# Mutational analysis of a nanobody designed against thioredoxin

The starting design was a 126-residue nanobody that sat on a group of thioredoxin loops and their neighbouring helices. All structures and binding outcomes described here were predicted by computation, and none came from an assay.

Target sequence: MSEDQQAYHVVCPHCQATNRVPAARLSAAPNCGKCSKPILTGTPHELNAQTVNKVIQKNDVLTIVDFWASWCQPCLMMAPEFKTAASQLPQVVFAKVQTDKYEQAAAPYNIRSLPTMVAFRNGKEVARQSGALPSNQIVQWVQSLKA

Starting nanobody sequence: QVQLQESGGGLVQAGGSLTLSCAVSGLISSIRVMGWFRQAPGKEREFVAAISSSGRNTYYTDSVKGRFTISRDNAKNTVFLQMNSLKPEDTAVYYCAAARVTTSGGLLYLSYEIYWGQGTQVTVSS

The two are predicted to dock like this:
Amino acid sequence: MSEDQQAYHVVCPHCQATNRVPAARLSAAPNCGKCSKPILTGTPHELNAQTVNKVIQKNDVLTIVDFWASWCQPCLMMAPEFKTAASQLPQVVFAKVQTDKYEQAAAPYNIRSLPTMVAFRNGKEVARQSGALPSNQIVQWVQSLKA
Amino acid sequence: QVQLQESGGGLVQAGGSLTLSCAVSGLISSIRVMGWFRQAPGKEREFVAAISSSGRNTYYTDSVKGRFTISRDNAKNTVFLQMNSLKPEDTAVYYCAAARVTTSGGLLYLSYEIYWGQGTQVTVSS
């Protein structure tokens, strides 16, 4: 085996098609093969009850989901920090689930405090972090999971 | 520790009104938000309404806006849900919930920990 070409499956946040993205292209703003829209934009994607499970189960790429609620002041304070962290890590999927709107999307993950970020890889939870963090600490946390 | 006890549920005709109440005890000084969720048979629990500890901010799911009013009485540590113009689709078990602020490393790690009551049944007949 002289070379290992790594490719990742990434669910399109727009049309839900699963895309195969070479590792070298993860940071290059790849487009969905079905709908032609960008799939790794460096911005968090909103998930709902119908999309959250597919994203978690089908994404091979590291995926960070922020579980939050509109009545949760620490959640609102973290939102811009989460967006900033996403912009610095375009090879990682950042997504959000609004629990006061999509309770069923959060139910399988046993979210007992807000905000909670849950990290997924290959359909499995690999870490979680409760509490609002500034962007530099979100980035450090996510980078610790790439090993 | 936060303990929540709902009351005021019952059977009511469509177009009628009910008031739910939730008595709060325990570690109440750290509560920042209280509210109501509901779960209809065979459906997921859904958010209904919330009120901040100051009483200044209220939140409602779209299907109840204009019909339900959340309020609080700080002297009695009680939160109320006034439900007017009730519809059969409002039939559910209603749960009181409280969000207590916690920290894990100072102000940077603020979070809301969620506590639930036992639930009270509301049935709206057509």
């Amino acid at each position: 085996m002289s070379e290992d070409q790594q490719a990742y499956h990434v669910v399109c946040p727009h049309c839900q098609a699963t895309n195969r993205v070479p590792a070298a292209r993860l940071s290059a703003a790849p487009n969905c093969g079905k709908c032609s829209k960008p799939i790794l934009t460096g911005t968090p994607h909103e998930l709902n009850a119908q999309t959250v499970n597919k994203v978690i189960q089908k994404n091979d790429v590291l995926t960070i989901v922020d579980f939050w609620a509109s009545w949760c002041q620490p959640c609102l304070m973290m939102a811009p920090e989460f967006k900033t962290a996403a912009s610095q890590l375009p090879q990682v999927v950042f997504a959000k689930v609004q629990t006061d709107k999509y309770e069923q999307a959060a139910a399988p993950y046993n979210i007992r405090s807000l905000p909670t970020m849950v990290a997924f890889r290959n359909g499995k939870e690999v870490a979680r972090q409760s509490g609002a963090l500034p962007s530099n600490q979100i980035v450090q946390w996510v980078q610790s999971l790439k090993a | 520790q936060v303990q929540l006890q709902e009351s005021g549920g019952g059977l009511v005709q469509a177009g009628g009104s009910l008031t739910l109440s939730c008595a709060v005890s325990g570690l109440i000084s750290s509560i920042r938000v209280m509210g109501w969720f509901r779960q209809a048979p065979g459906k997921e629990r859904e958010f209904v309404a919330a009120i901040s500890s100051s009483g200044r901010n209220t939140y409602y799911t779209d299907s109840v806006k204009g019909r339900f009013t959340i309020s609080r009485d700080n002297a009695k540590n009680t939160v109320f849900l006034q439900m007017n113009s009730l519809k059969p689709e409002d039939t559910a078990v209603y749960y009181c919930a409280a969000a207590r602020v916690t920290t894990s490393g100072g102000l940077l790690y603020l979070s809301y920990e969620i506590y639930w009551g036992q639930g009270t049944q509301v049935t709206v007949s057509s």

Residues are numbered sequentially along each chain, not by an antibody scheme. The interface centred on the target's Trp71, which was surrounded by nanobody residues Val33 (CDR1), Phe47 (framework), Ala50 and Tyr59 (CDR2), and Tyr112 and Ile114 (CDR3). Main-chain hydrogen bonds joined CDR3 residues Leu110, Tyr112 and Ile114 to target Ala132, Leu114 and Arg112, respectively. Elsewhere, nanobody Tyr109 met target Leu133 and Gln137, and framework Glu44 lay against target Gln104. Each mutant was compared with its parent, the best design up to that point.

## 1. Leu108→Tyr/Ile114→Glu

In CDR3, Leu108 only grazed target Ala132, whereas Ile114 lay against target Trp71 and hydrogen-bonded to the Arg112 backbone. Replacing them with tyrosine and glutamate was predicted to be very harmful, and the parent was kept. The mutant could not be placed reliably on the target. A charge beside Trp71 may have been costly to bury, although the two mutations could not be separated.

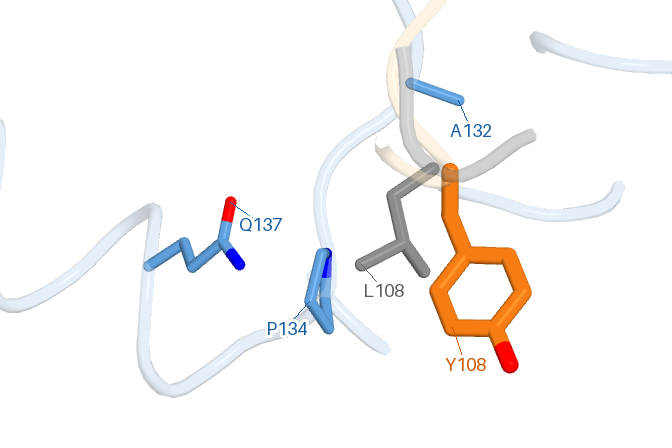
Leu108→Tyr laid onto the parent's pose, with the old side chain in gray, the new one in orange, and target Ala132, Pro134 and Gln137 in blue. Only one of the repeated predictions is pictured each time, with dashes for its possible hydrogen bonds; the text follows the consensus of the predictions, so the two can differ.

## 2. Val33→Trp

Val33, the CDR1 contact with target Trp71, was changed to tryptophan. Predicted binding weakened sharply, and the mutation was dropped. No dependable complex emerged, possibly because a position suited to a small nonpolar side chain could not accommodate an indole.

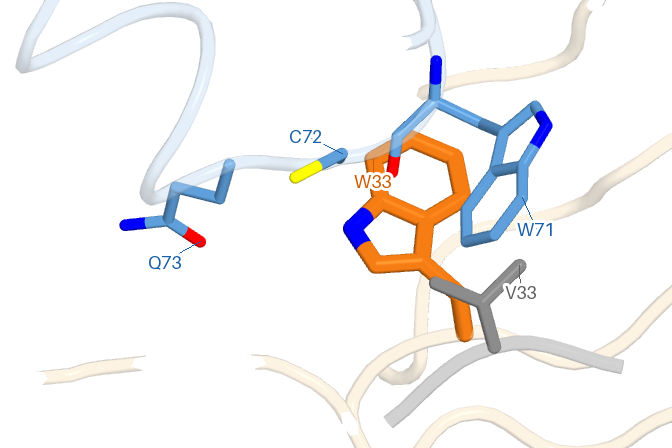
Val33→Trp beside target Trp71, Cys72 and Gln73.

## 3. Ile114→Tyr

Nanobody Ile114, which touched target Trp71 and paired with the Arg112 backbone, was now mutated alone. Tyrosine was predicted to weaken binding greatly and was not retained. The mutant's placement was uncertain, so its contacts offered no explanation, but isoleucine's compact aliphatic shape may have fitted Trp71 better than a long ring with a polar tip.

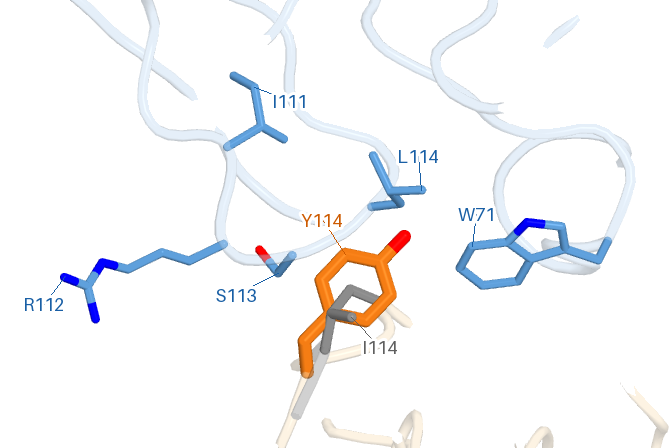
Ile114→Tyr with target Trp71, Arg112, Ser113 and Leu114.

## 4. Glu113→Trp

Tryptophan replaced CDR3 Glu113, which made only glancing contact with target Arg112 and Ser113. The parent stood, since the mutation was predicted to be severely harmful. Again there was no reliable binding geometry. Position 113 lay between residues that paired with the target backbone, and added bulk may have disturbed that pairing.

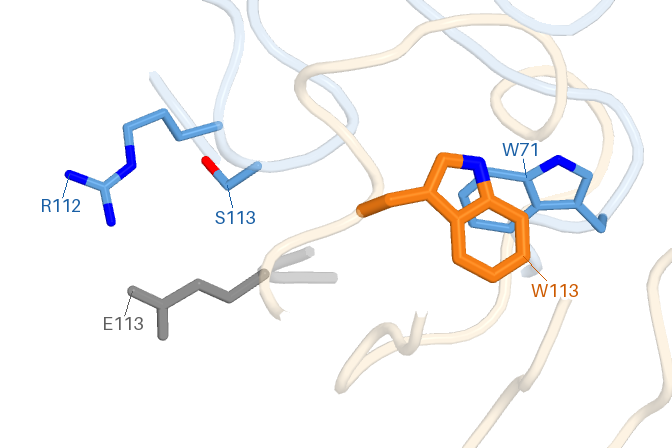
Glu113→Trp overlaid on the parent's pose, near target Trp71, Arg112 and Ser113.

## 5. Tyr59→Trp

In CDR2, Tyr59 rested against target Trp71. Its replacement by tryptophan was predicted to strengthen binding, and this mutant became the parent. Trp59 contacted target Ser70 as well as Trp71 and hydrogen-bonded to the Ser70 backbone, while framework Phe47 gained a backbone hydrogen bond with target Glu103. The broader ring probably covered more of the target loop, with its NH available as a donor.

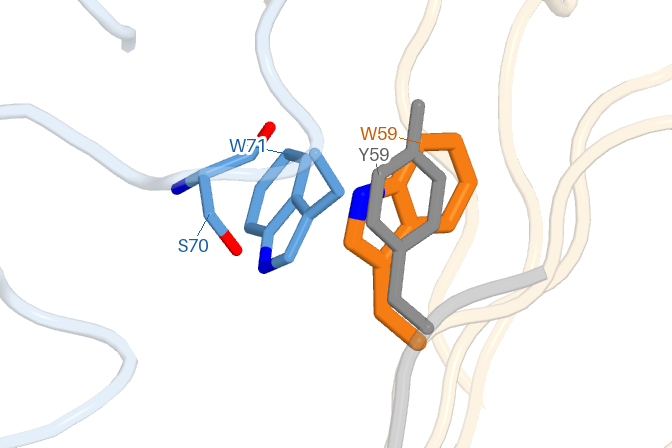
Tyr59→Trp next to target Ser70 and Trp71.

## 6. Tyr109→Ala

In the new parent, CDR3 Tyr109 lay across target Gly131, Ala132 and Leu133 and hydrogen-bonded to Gln137. Truncation to alanine was predicted to be helpful and was carried forward with Trp59. Ala109 merely brushed target residues 131 to 133, and the hydrogen bond was gone, so the contacts did not explain the gain. A smaller side chain perhaps let CDR3 settle with less strain.

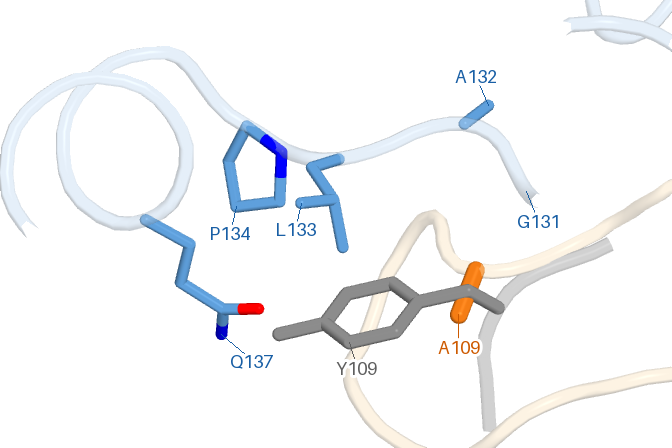
Tyr109→Ala with target Gly131, Ala132, Leu133 and Gln137.

## 7. Trp59→Tyr/Gly106→Gln

Nanobody Trp59, which covered target Ser70 and Trp71, reverted to tyrosine, while CDR3 Gly106, which had no persistent target contact, became glutamine. The pair was predicted to weaken binding greatly and was discarded. The nanobody adopted a different pose, with Tyr59 against target Ala79 and Gln106 still lacking a stable partner. Losing the indole may have loosened the hold on Trp71, although this mutant did not isolate that effect.

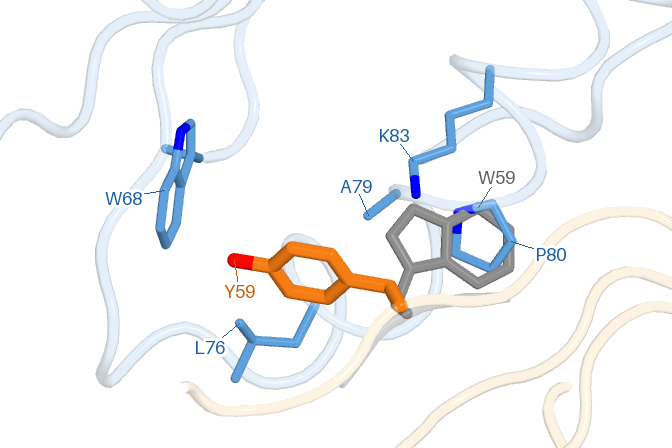
Trp59→Tyr with the parent laid onto the mutant's pose, near target Trp68, Leu76, Ala79 and Pro80.

## 8. Gly106→Gln/Leu107→Tyr

Two CDR3 neighbours were mutated together: Gly106, without a regular target partner, to glutamine, and Leu107, in faint contact with target Gln137, to tyrosine. Binding was predicted to strengthen, and both mutations entered the parent. Tyr107 lay against target Gln129, Leu133, Gln137 and Trp141, whereas Gln106 only skimmed Gln129 and Trp141. An aromatic ring with a hydroxyl plausibly suited this mixture of hydrophobic and amide side chains, but this comparison could not divide the credit.

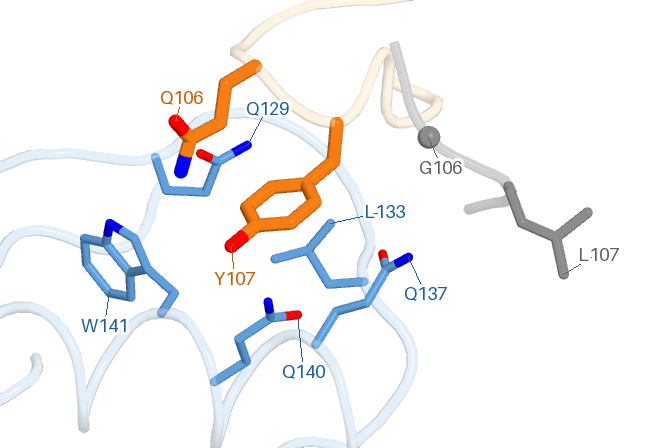
Gly106→Gln/Leu107→Tyr with the parent laid onto the mutant's pose, beside target Gln129, Leu133, Gln137 and Trp141.

## 9. Tyr107→Ile

Isoleucine was substituted for nanobody Tyr107, which spanned target Gln129, Leu133, Gln137 and Trp141. The mutation was predicted to be harmful, so tyrosine stayed. Ile107 reached only Leu133 and Gln137, and nanobody Ala109 lost its contact with target Ala132. The shorter, branched side chain apparently could not cover the whole patch.

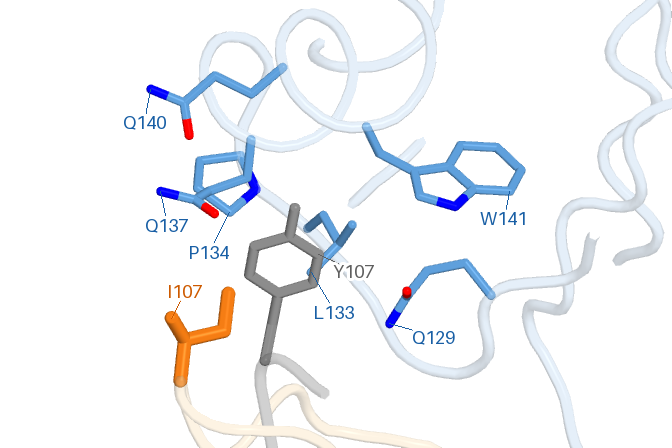
Tyr107→Ile among target Gln129, Leu133, Gln137 and Trp141.

## 10. Tyr107→Leu

Tyr107, on the same target patch, was returned to the original leucine with Gln106 left in place. This reversion was predicted to weaken binding and was set aside. Like isoleucine, leucine contacted target Leu133 and Gln137 but missed Gln129 and Trp141. The comparison isolated a benefit of tyrosine, probably its reach, while leaving the contribution of Gln106 unresolved.

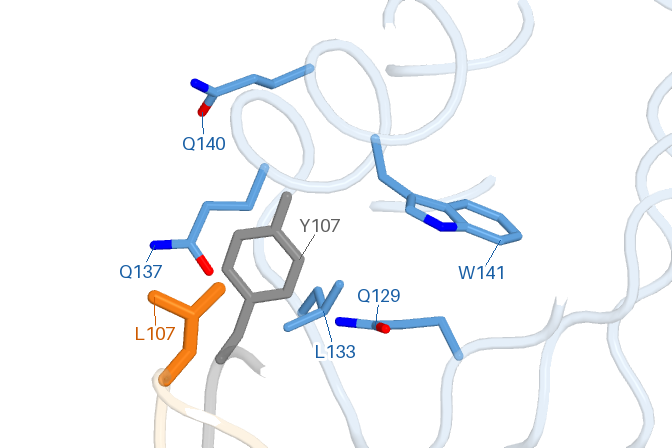
Tyr107→Leu facing target Gln129, Leu133, Gln137 and Trp141.

## 11. Trp59→Tyr/Tyr107→Trp

This mutant exchanged the ring types of nanobody Trp59, on target Ser70 and Trp71, and Tyr107, on the patch around target Leu133. A large loss of binding was predicted, leaving the parent in place. The pose changed, with Tyr59 meeting target Ala79 and Trp107 making no lasting contact. The resemblance to mutant 7 pointed to the loss of Trp59, so tryptophan at 107 could not be judged separately.

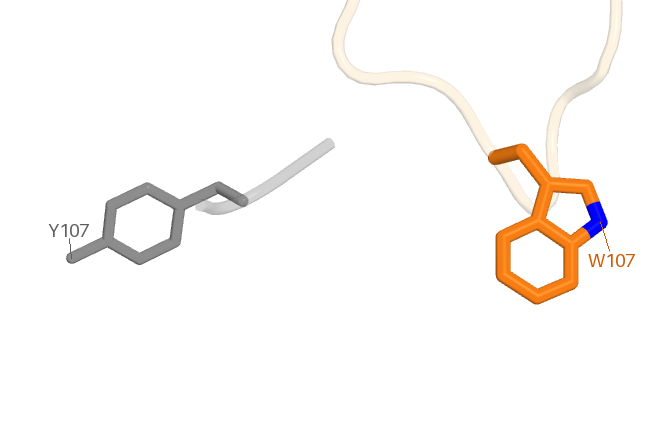
Tyr107→Trp with the parent laid onto the mutant's pose and no target residue near enough to be drawn.

## 12. Tyr112→Trp

CDR3 Tyr112 contacted target Trp71, Cys72 and Pro74 and paired with the backbone of target Leu114. Enlarging it to tryptophan was predicted to be harmful, and the parent was retained. Trp112 preserved those interactions and added target Gln73, but nanobody Ala109 lost target Ala132. Framework Phe47 gained a backbone hydrogen bond with target Glu103, while framework Glu46 came up against that same glutamate. Repulsion between the acids, together with the lost contact, may have outweighed the additions.

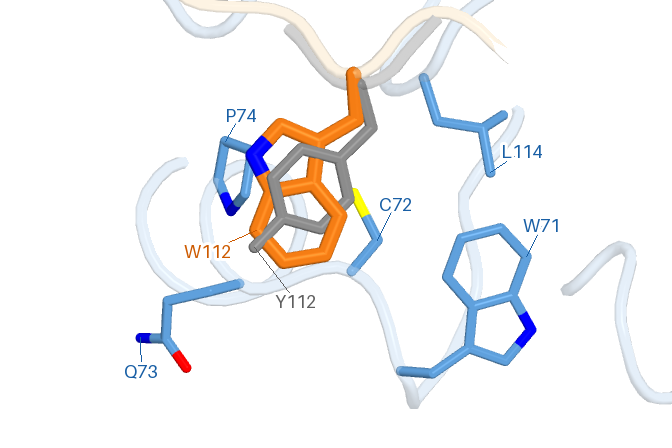
Tyr112→Trp with target Trp71, Cys72, Gln73, Pro74 and Leu114.

## 13. Val33→Thr

Nanobody Val33, still against target Trp71, was replaced by the similarly shaped threonine. The mutation was predicted to be very harmful and was rejected. Thr33 instead contacted target Met77 and Pro80 and hydrogen-bonded to the Met77 backbone, while nanobody Tyr107 lost target Trp141. Since size had hardly changed, the position seemed to depend on nonpolar character as well as fit.

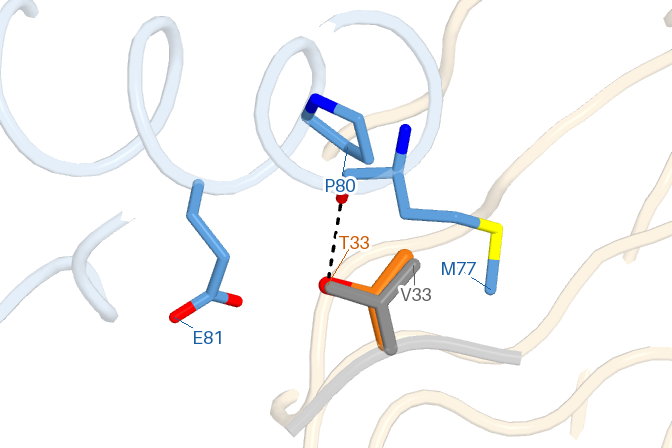
Val33→Thr with the parent laid onto the mutant's pose, near target Met77, Pro80 and Glu81.

## 14. Val33→Tyr

The same valine beside target Trp71 was next changed to tyrosine. Much weaker binding was predicted, and valine remained. Tyr33 still touched Trp71, and nanobody Ala99 now did too, so the contacts gave no clear reason for the loss. As with tryptophan here, a large ring may have crowded the surrounding side chains.

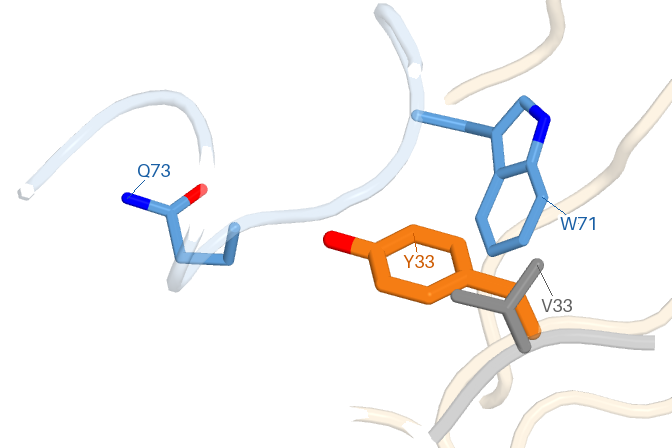
Val33→Tyr beside target Trp71 and Gln73.

## 15. Trp59→Asn

Asparagine took the place of nanobody Trp59 over target Ser70 and Trp71. It was predicted to weaken binding severely and was not adopted. Asn59 scarcely reached either residue. In the framework, Arg45 gained contact with target Glu103, and Glu44 lost target Ala107. A small amide could offer hydrogen bonds but probably could not replace the indole's broad surface.

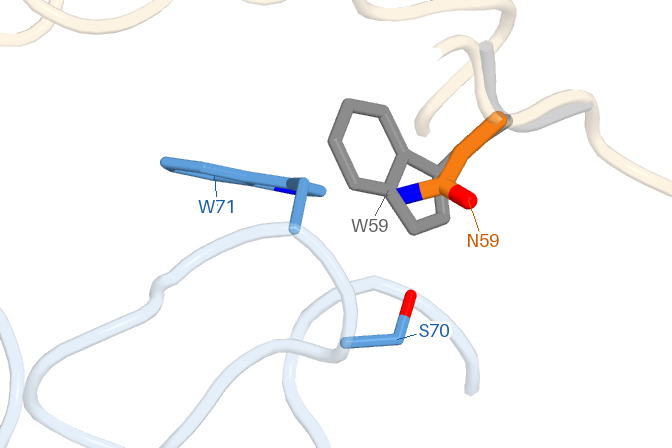
Trp59→Asn with target Ser70 and Trp71.

## 16. Leu110→Phe/Ile114→Lys

In CDR3, Leu110 lay against target Pro74 and Ile114 against target Trp71, with their backbones bonded to target Ala132 and Arg112. Mutating them to phenylalanine and lysine was predicted to be highly harmful, and the parent was unchanged. The backbone bonds survived and Lys114 still touched Trp71, but Phe110 left Pro74 and nanobody Tyr107 lost target Trp141. Poor ring fit, a charge beside Trp71, or both may have been responsible.

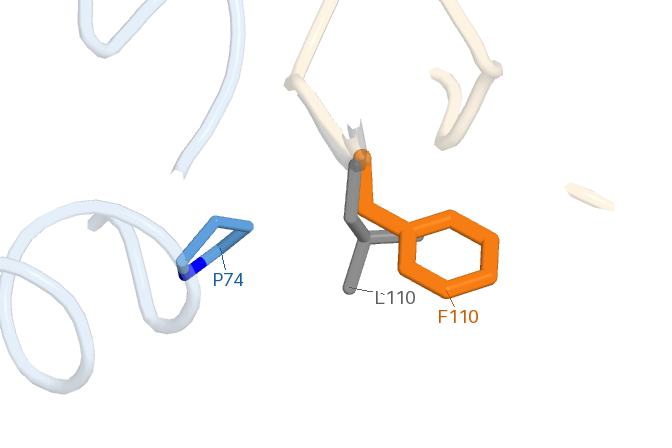
Leu110→Phe near target Pro74.

## The final design and the preferences of the site

The best design was mutant 8, carrying Tyr59→Trp/Gly106→Gln/Leu107→Tyr/Tyr109→Ala. It was predicted to bind far better than the starting nanobody, and its interface was modelled with confidence.

Final nanobody sequence: QVQLQESGGGLVQAGGSLTLSCAVSGLISSIRVMGWFRQAPGKEREFVAAISSSGRNTWYTDSVKGRFTISRDNAKNTVFLQMNSLKPEDTAVYYCAAARVTTSGQYLALSYEIYWGQGTQVTVSS

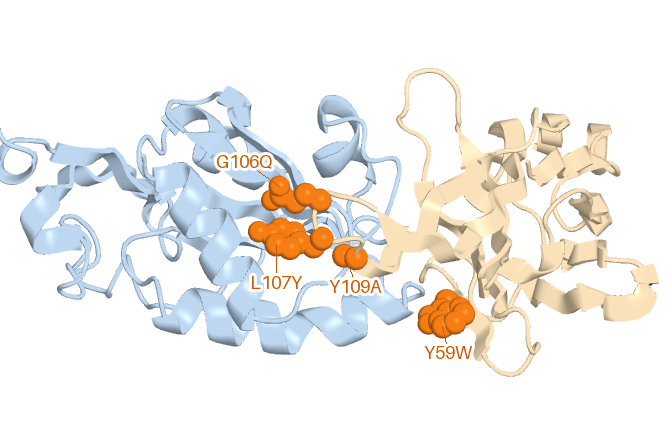
The final complex, with the target in pale blue, the nanobody in pale orange and side chains that differ from the start as orange spheres.

The predictions favored a close hydrophobic enclosure of target Trp71, formed by a small nonpolar valine at nanobody position 33, a broad tryptophan at 59, tyrosine at 112 and isoleucine at 114, alongside the unmutated Phe47 and Ala50. CDR3 positions 110, 112 and 114 also held the target through their backbones, with Leu110 resting on target Pro74. Beyond this core, the predictions preferred tyrosine at nanobody position 107, long enough to reach target Gln129 and Trp141, and a small alanine at 109 over target Gly131 and Ala132.

On the nanobody, they argued against bulk or polarity at 33, smaller residues at 59, branched aliphatic residues at 107, tryptophan at 112 or 113, and tyrosine at 114. Charges at 114 and phenylalanine at 110 also looked unfavorable, although they appeared only in double mutants. Overall, the predictions favored preserving the fit around target Trp71 while extending aromatic contact toward target Ser70 and Trp141.